Scientist: The target is a STAS domain-containing protein from Leptospiraceae, possibly just one domain of it, and the binder is a nanobody.

Target: MEIKDLDYNIQYDEATKTVKFTGSIRLQNLPAYEPIKLFLRDVAKLCQGALLTMDFRELQFVNSSGITTLSMFIIDSRKSATYQIKIKGSLNVSWQSKSLSNFKKLWDQVVLEIS

Starting nanobody: EVQLLESGGGLVQPGGSLRLSCAASGFYFIIFAMSWVRQAPGKGPEWVSGIGNLDGSTYYADSVQGRFTISRDNSKNTLYLQMNSLRAEDTAVYYCARVDMDYYDSSRFQYTIDSRGQGTLVTVSS

Predicted starting complex, target first:
């Protein structure tokens, strides 16, 4: 499963149950993020009873609507509680040093692996 | 249903201070960036300040930089604007707004009517 754009890529690997984000996501508004929201919902269906890894290490930028979209996915995942989430991040990517630890505030069972 | 209720406006002399509050309900406050927008009589809306979702990063229009401070208390679902060194040109209706677009790029700023409150009037006059 993949969303491919000129500026970013989102790819799910079933073998590792990993969704990898690369590039820069700067969609205009919240409605523009609907395809990404639906993609993550479909990935979650494939990870029932398992650990979903969300790999942000190569996502160099995401705007505030994108952070809202990712945050909603974490909240929805907590409400369903049918899979666990691990987040891979990088301290060298500026948005991540400010935002990734806050995902754990939305759901305390999220595992953070930040390097 | 998104609800945003502004308060704290009033009449103040030049050089004075006011603190605006915005009580939010009907949505997950913490995951949205928030902003203050003002509209002076006979003018279009002007973005004043924004504050980031989760991380609390703050941004200001040049006209208010150094005089105004935006803050949020996520445990109380409340947005604040501390306004110091007020000037006559700060007279406006001030609106609390939920950001549906990237708030720190004012050329892209947008909000819907159901993503802002009814406003609170600030009058700066001697």

Where do they meet?

Colleague: The site combines target helices, bearing S64, T68, I75 and L106, with loops bearing Q28 and F61. Numbering is sequential along each chain. The structures, and every verdict on binding, come from computation rather than measurement. Each step alters the template, meaning the best design so far.

Scientist: What does T112K do in the nanobody's CDR3?

Colleague: It is expected to hurt. The threonine has no steady target contact, yet with lysine no reliable binding pose emerges. The contacts don't explain why.

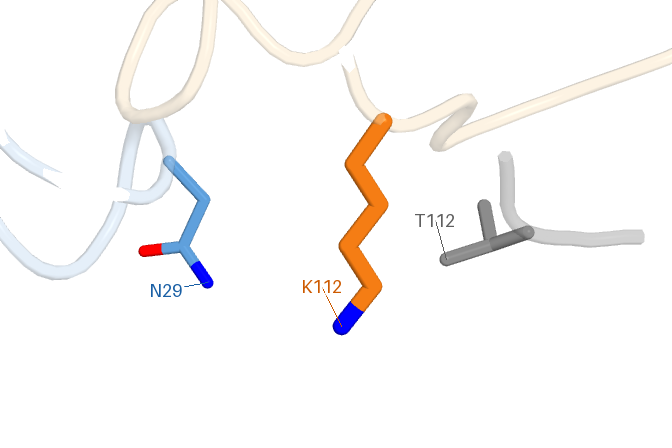
T112K near target N29, overlaid on the earlier pose, with the old side chain gray, the new orange and target residues blue. These views use one predicted model apiece and draw its polar contacts as dashes; the text counts only contacts that most of the models share.

Scientist: And I31E/V99L/Y104F, across CDR1 and CDR3?

Colleague: That combination is expected to hurt, leaving the pose uncertain. Binder I31 lies against target T68, S71, M72 and L106, a partly greasy patch that probably suits a charge poorly. But V99 also grazes target S64 and Y104 rests on target F61, so no single swap takes the blame.

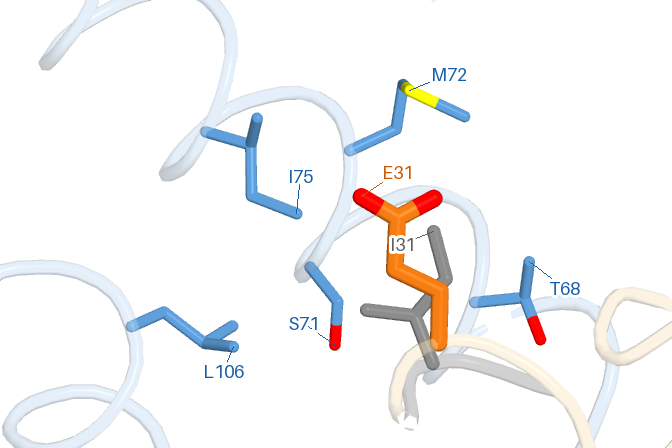
I31E overlaid on the earlier pose, with target T68, S71, M72, I75 and L106.

Scientist: What about S57N in CDR2?

Colleague: This should hurt too. Serine only brushes target K98, too little to explain why the asparagine variant cannot be placed confidently.

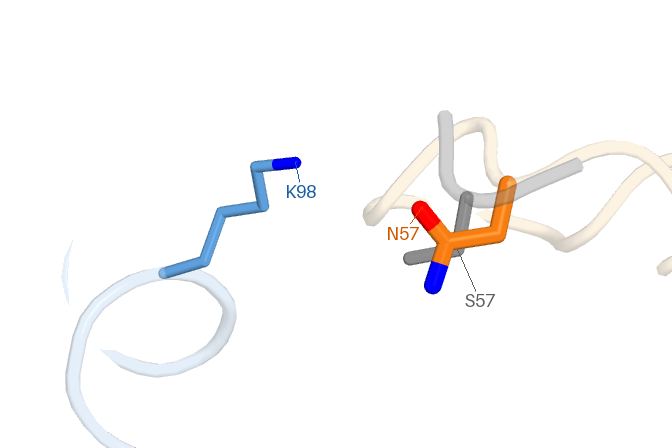
S57N beside target K98.

Scientist: How does D55R/D100M/Y104F fare?

Colleague: It is predicted to hurt, and no dependable complex forms. Arginine brings positive charge where CDR2's D55 meets target K98, which might cause repulsion. The other swaps alter residues touching target S65 and F61, so the cause stays open.

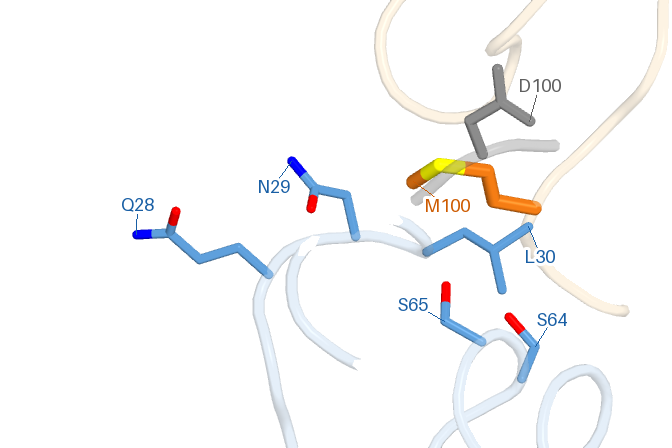
D100M among target Q28, N29, L30, S64 and S65.

Scientist: And D100S alone?

Colleague: Expect it to hurt. Binder D100 has a backbone hydrogen bond to target S65, which serine could in principle keep. The pose nevertheless becomes doubtful, suggesting that the side chain matters too.

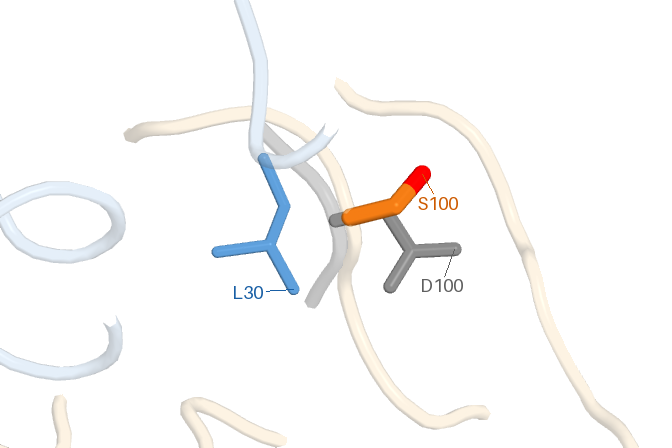
D100S near target L30.

Scientist: What of Y28R/I31F/L54Y, in CDR1 and CDR2?

Colleague: Together they are expected to hurt. In the template, Y28 meets target I75 and K79, I31 sits by target M72, and L54 touches target N102 and F103. Larger rings might crowd the site, but without a trustworthy pose the effects cannot be separated.

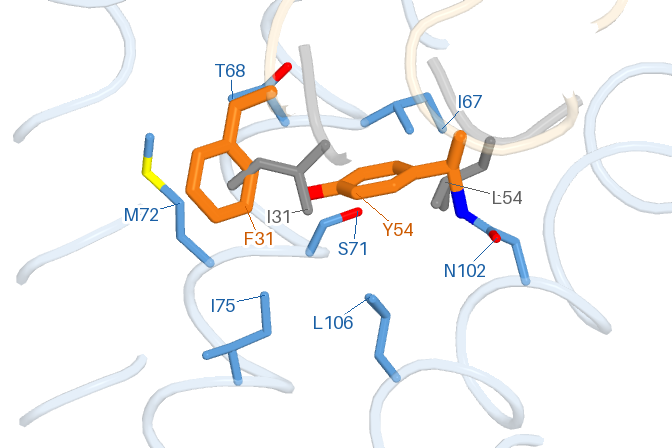
I31F and L54Y with target residues including T68, M72, N102 and L106.

Scientist: What happens with M101I/D102G/Y104D in CDR3?

Colleague: The prediction is that it hurts. Binder M101 leans on target Q28, D102 skims the target around N63, and Y104 covers target F61. The variant has no clear placement, perhaps because glycine loosens the loop or an aromatic contact disappears.

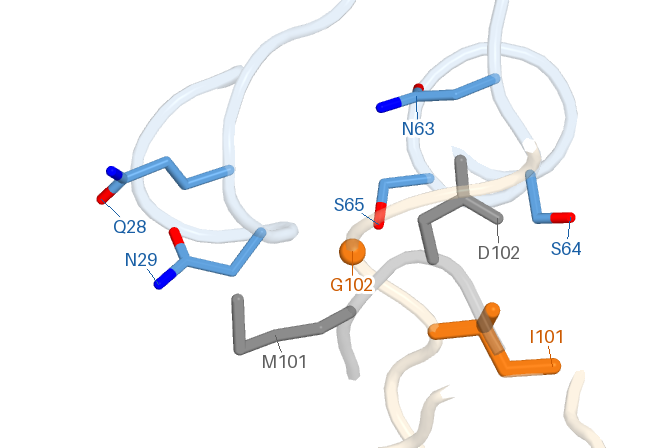
M101I and D102G near target Q28, N29, N63, S64 and S65.

Scientist: And Y103T, in the same loop?

Colleague: It is expected to hurt, so the starting design remains the template. Tyrosine rests against target S64. Threonine may be too short to substitute, and its pose is unresolved.

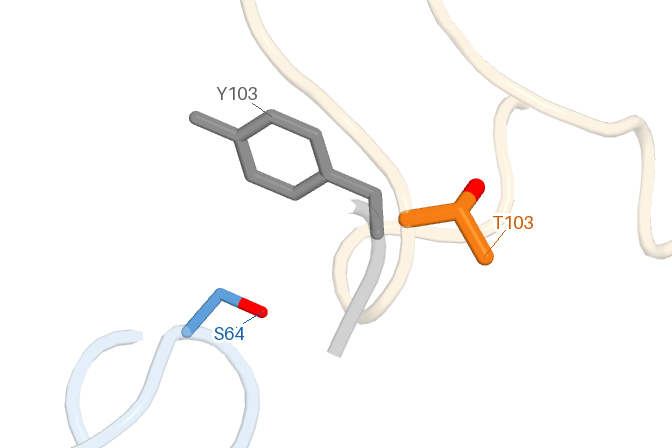
Y103T beside target S64.

Scientist: What does L54F do in CDR2?

Colleague: It is expected to help greatly, and becomes the template. Leucine touches target N102 and F103, whereas phenylalanine lies against N102 and L106, giving up a backbone hydrogen bond to N102. The broad nonpolar ring plausibly covers this helical surface better. Elsewhere, binder N53 gains contact with target S64, binder D102 reaches target R26, and binder D55 trades packing against target K98 for a backbone hydrogen bond.

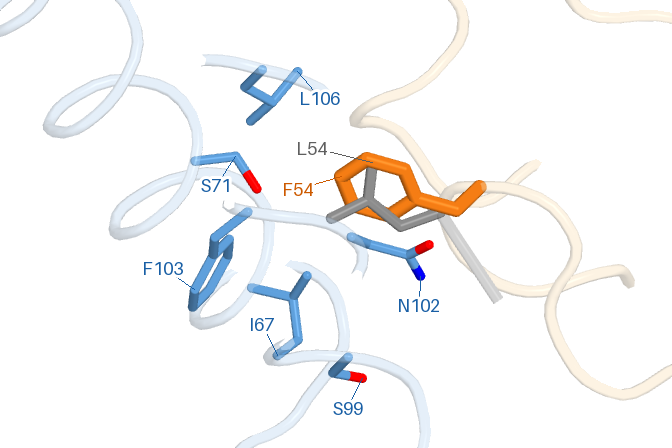
L54F among target I67, S71, S99, N102, F103 and L106.

Scientist: How does Y103T do on this template?

Colleague: Here it is predicted to hurt badly. Tyrosine now only grazes target F61, yet threonine again leaves no credible pose. Perhaps the ring supports CDR3's shape.

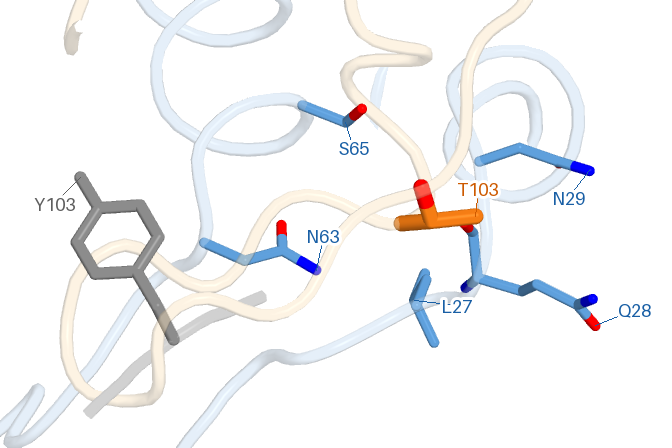
Y103T overlaid on the earlier pose, with target L27, Q28, N29, N63 and S65.

Scientist: And I30L/D100N/Y103W, across CDR1 and CDR3?

Colleague: This step is expected to help a great deal, and all three swaps carry forward. Binder D100 hydrogen-bonds to target S65, while N100 bonds to the backbone of target L27, Q28 and S65, and also to the S64 and S65 side chains. An amide can donate hydrogen bonds as well as accept them, which may suit this polar spot.

The binder's new L30 brushes target L106, and W103 lightly touches target R26 and F61. Binder T112 gains a hydrogen bond to target Q28's backbone, while Y104 leaves target F61. This step alone cannot apportion the credit.

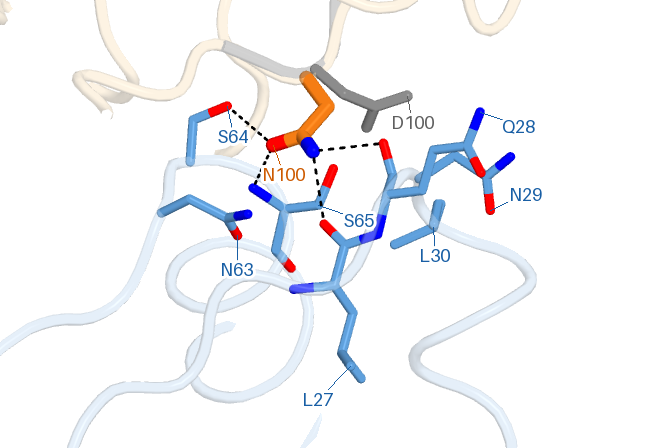
D100N with target residues including L27, Q28, S64 and S65.

Scientist: What about N100L/D102E/D114Y, all in CDR3?

Colleague: It is expected to hurt severely, with no convincing pose. Leucine cannot make asparagine's side-chain hydrogen bonds, and the longer glutamate may disturb D102's salt bridge with target R26. Tyrosine adds bulk where D114 skims target N29, L30 and S65. Any of these could contribute.

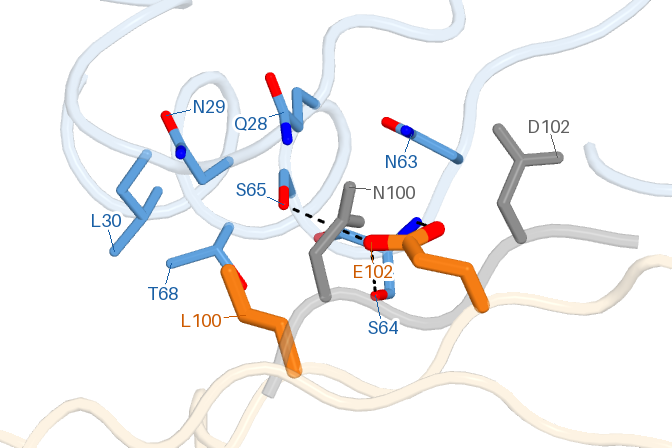
N100L and D102E with target residues including Q28, N29, N63 and S65.

Scientist: And reverting one position with W103Y?

Colleague: That is predicted to hurt a lot, so tryptophan itself matters in this template. Tyrosine keeps a faint contact with target F61 but none with R26. Over in CDR2, N53 loses its hydrogen bonds to target S64 and T68 and its contact with I67. The larger ring may therefore help seat the whole nanobody.

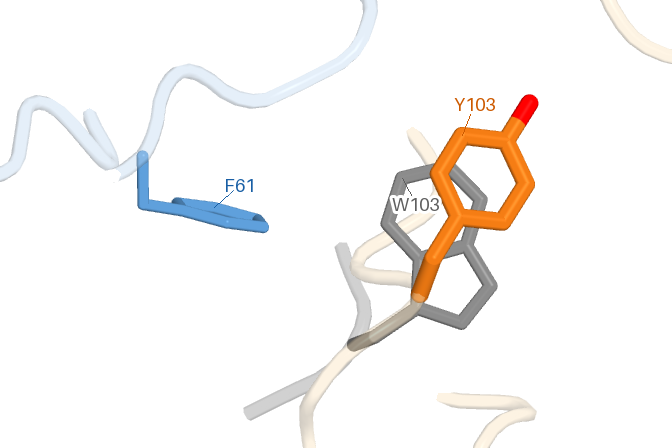
W103Y beside target F61.

Scientist: How about I31Q/N53W/D102Y, one in each CDR?

Colleague: Expect it to hurt heavily. Glutamine brings polarity to I31's patch around target M72, tryptophan replaces the asparagine bonded to target S64 and T68, and tyrosine removes the charge paired with target R26. Each is a plausible reason why the pose becomes unreliable.

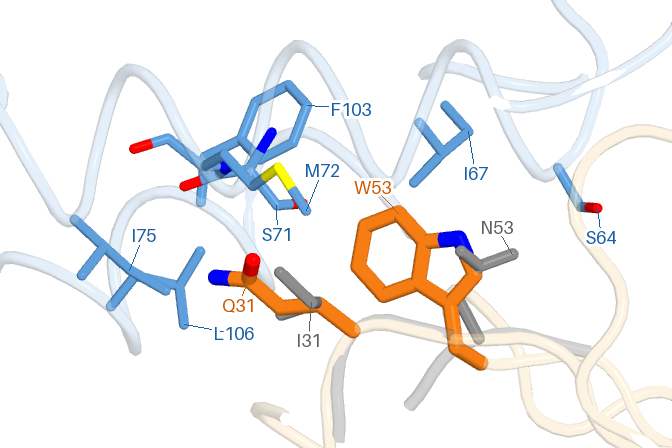
I31Q and N53W overlaid on the earlier pose, with target residues including S64, I67, M72 and L106.

Scientist: And N53F by itself?

Colleague: It is expected to hurt. Phenylalanine keeps contact with target I67 and adds S99, N102 and F103, but forfeits the hydrogen bonds to S64 and T68. Binder F54 also reaches target K105, and D55 forms a salt bridge with target K98. Apparently these gains don't repay the lost polar bonds.

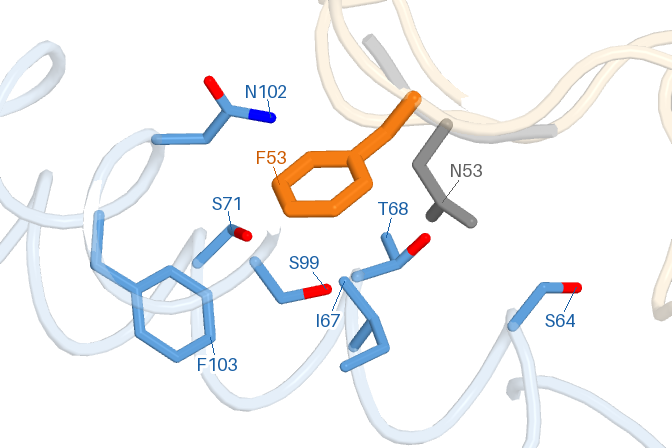
N53F among target S64, I67, T68, S71, S99, N102 and F103.

Scientist: What does Y28I do in CDR1?

Colleague: This swap is expected to help, and joins the template. Both side chains rest on target I75, and binder D102 gains contact with target F61. A compact aliphatic group may fit I75 better, though the local contacts don't establish that.

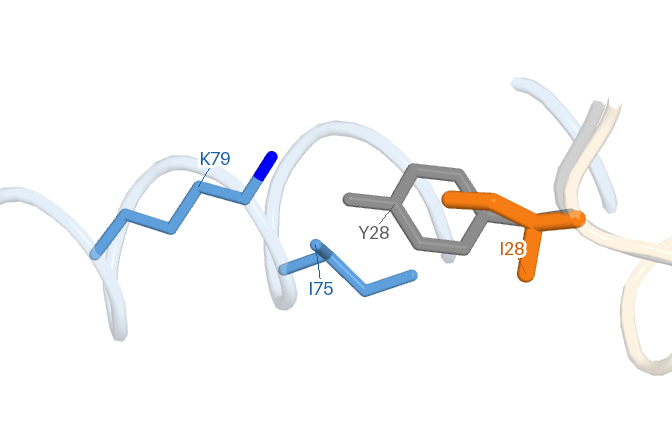
Y28I near target I75 and K79.

Scientist: Which design comes out best overall?

Colleague: The one carrying Y28I/I30L/L54F/D100N/Y103W, which has a confidently modelled interface and is predicted to bind far better than the start.

Its sequence: EVQLLESGGGLVQPGGSLRLSCAASGFIFLIFAMSWVRQAPGKGPEWVSGIGNFDGSTYYADSVQGRFTISRDNSKNTLYLQMNSLRAEDTAVYYCARVNMDWYDSSRFQYTIDSRGQGTLVTVSS

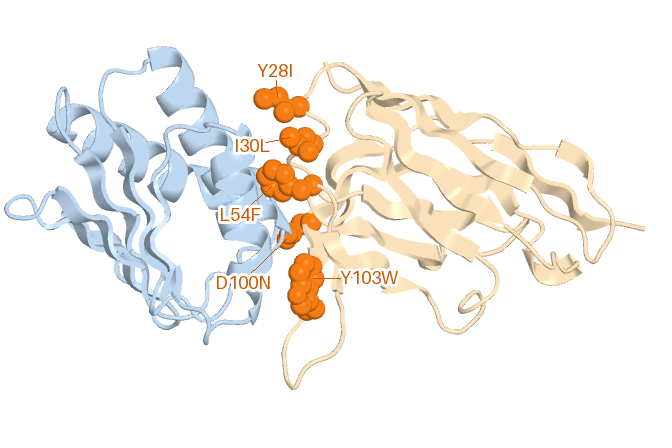
The final complex, with the target pale blue, the binder pale orange and side chains that differ from the start as orange spheres.

Scientist: So what does this target want from a binder?

Colleague: Against the helices, the predictions favor nonpolar side chains: binder I28 on target I75, I31 and F32 around target T68 and M72, and F54 on target N102 and L106. Around target S64 and S65 they favor small amides that hydrogen-bond, namely binder N53 and N100, although N100 never appears as a lone swap. At the target's loops, the best model has binder W103 on F61, the acidic D102 paired with R26, and T112 bonded to Q28's backbone.

They disfavor shrinking binder position 103, phenylalanine at 53, serine at 100 and, on the starting design, lysine at 112 or asparagine at 57. Every combination replacing I31 or D102 also fares worse, so those seem worth keeping, though neither is changed alone.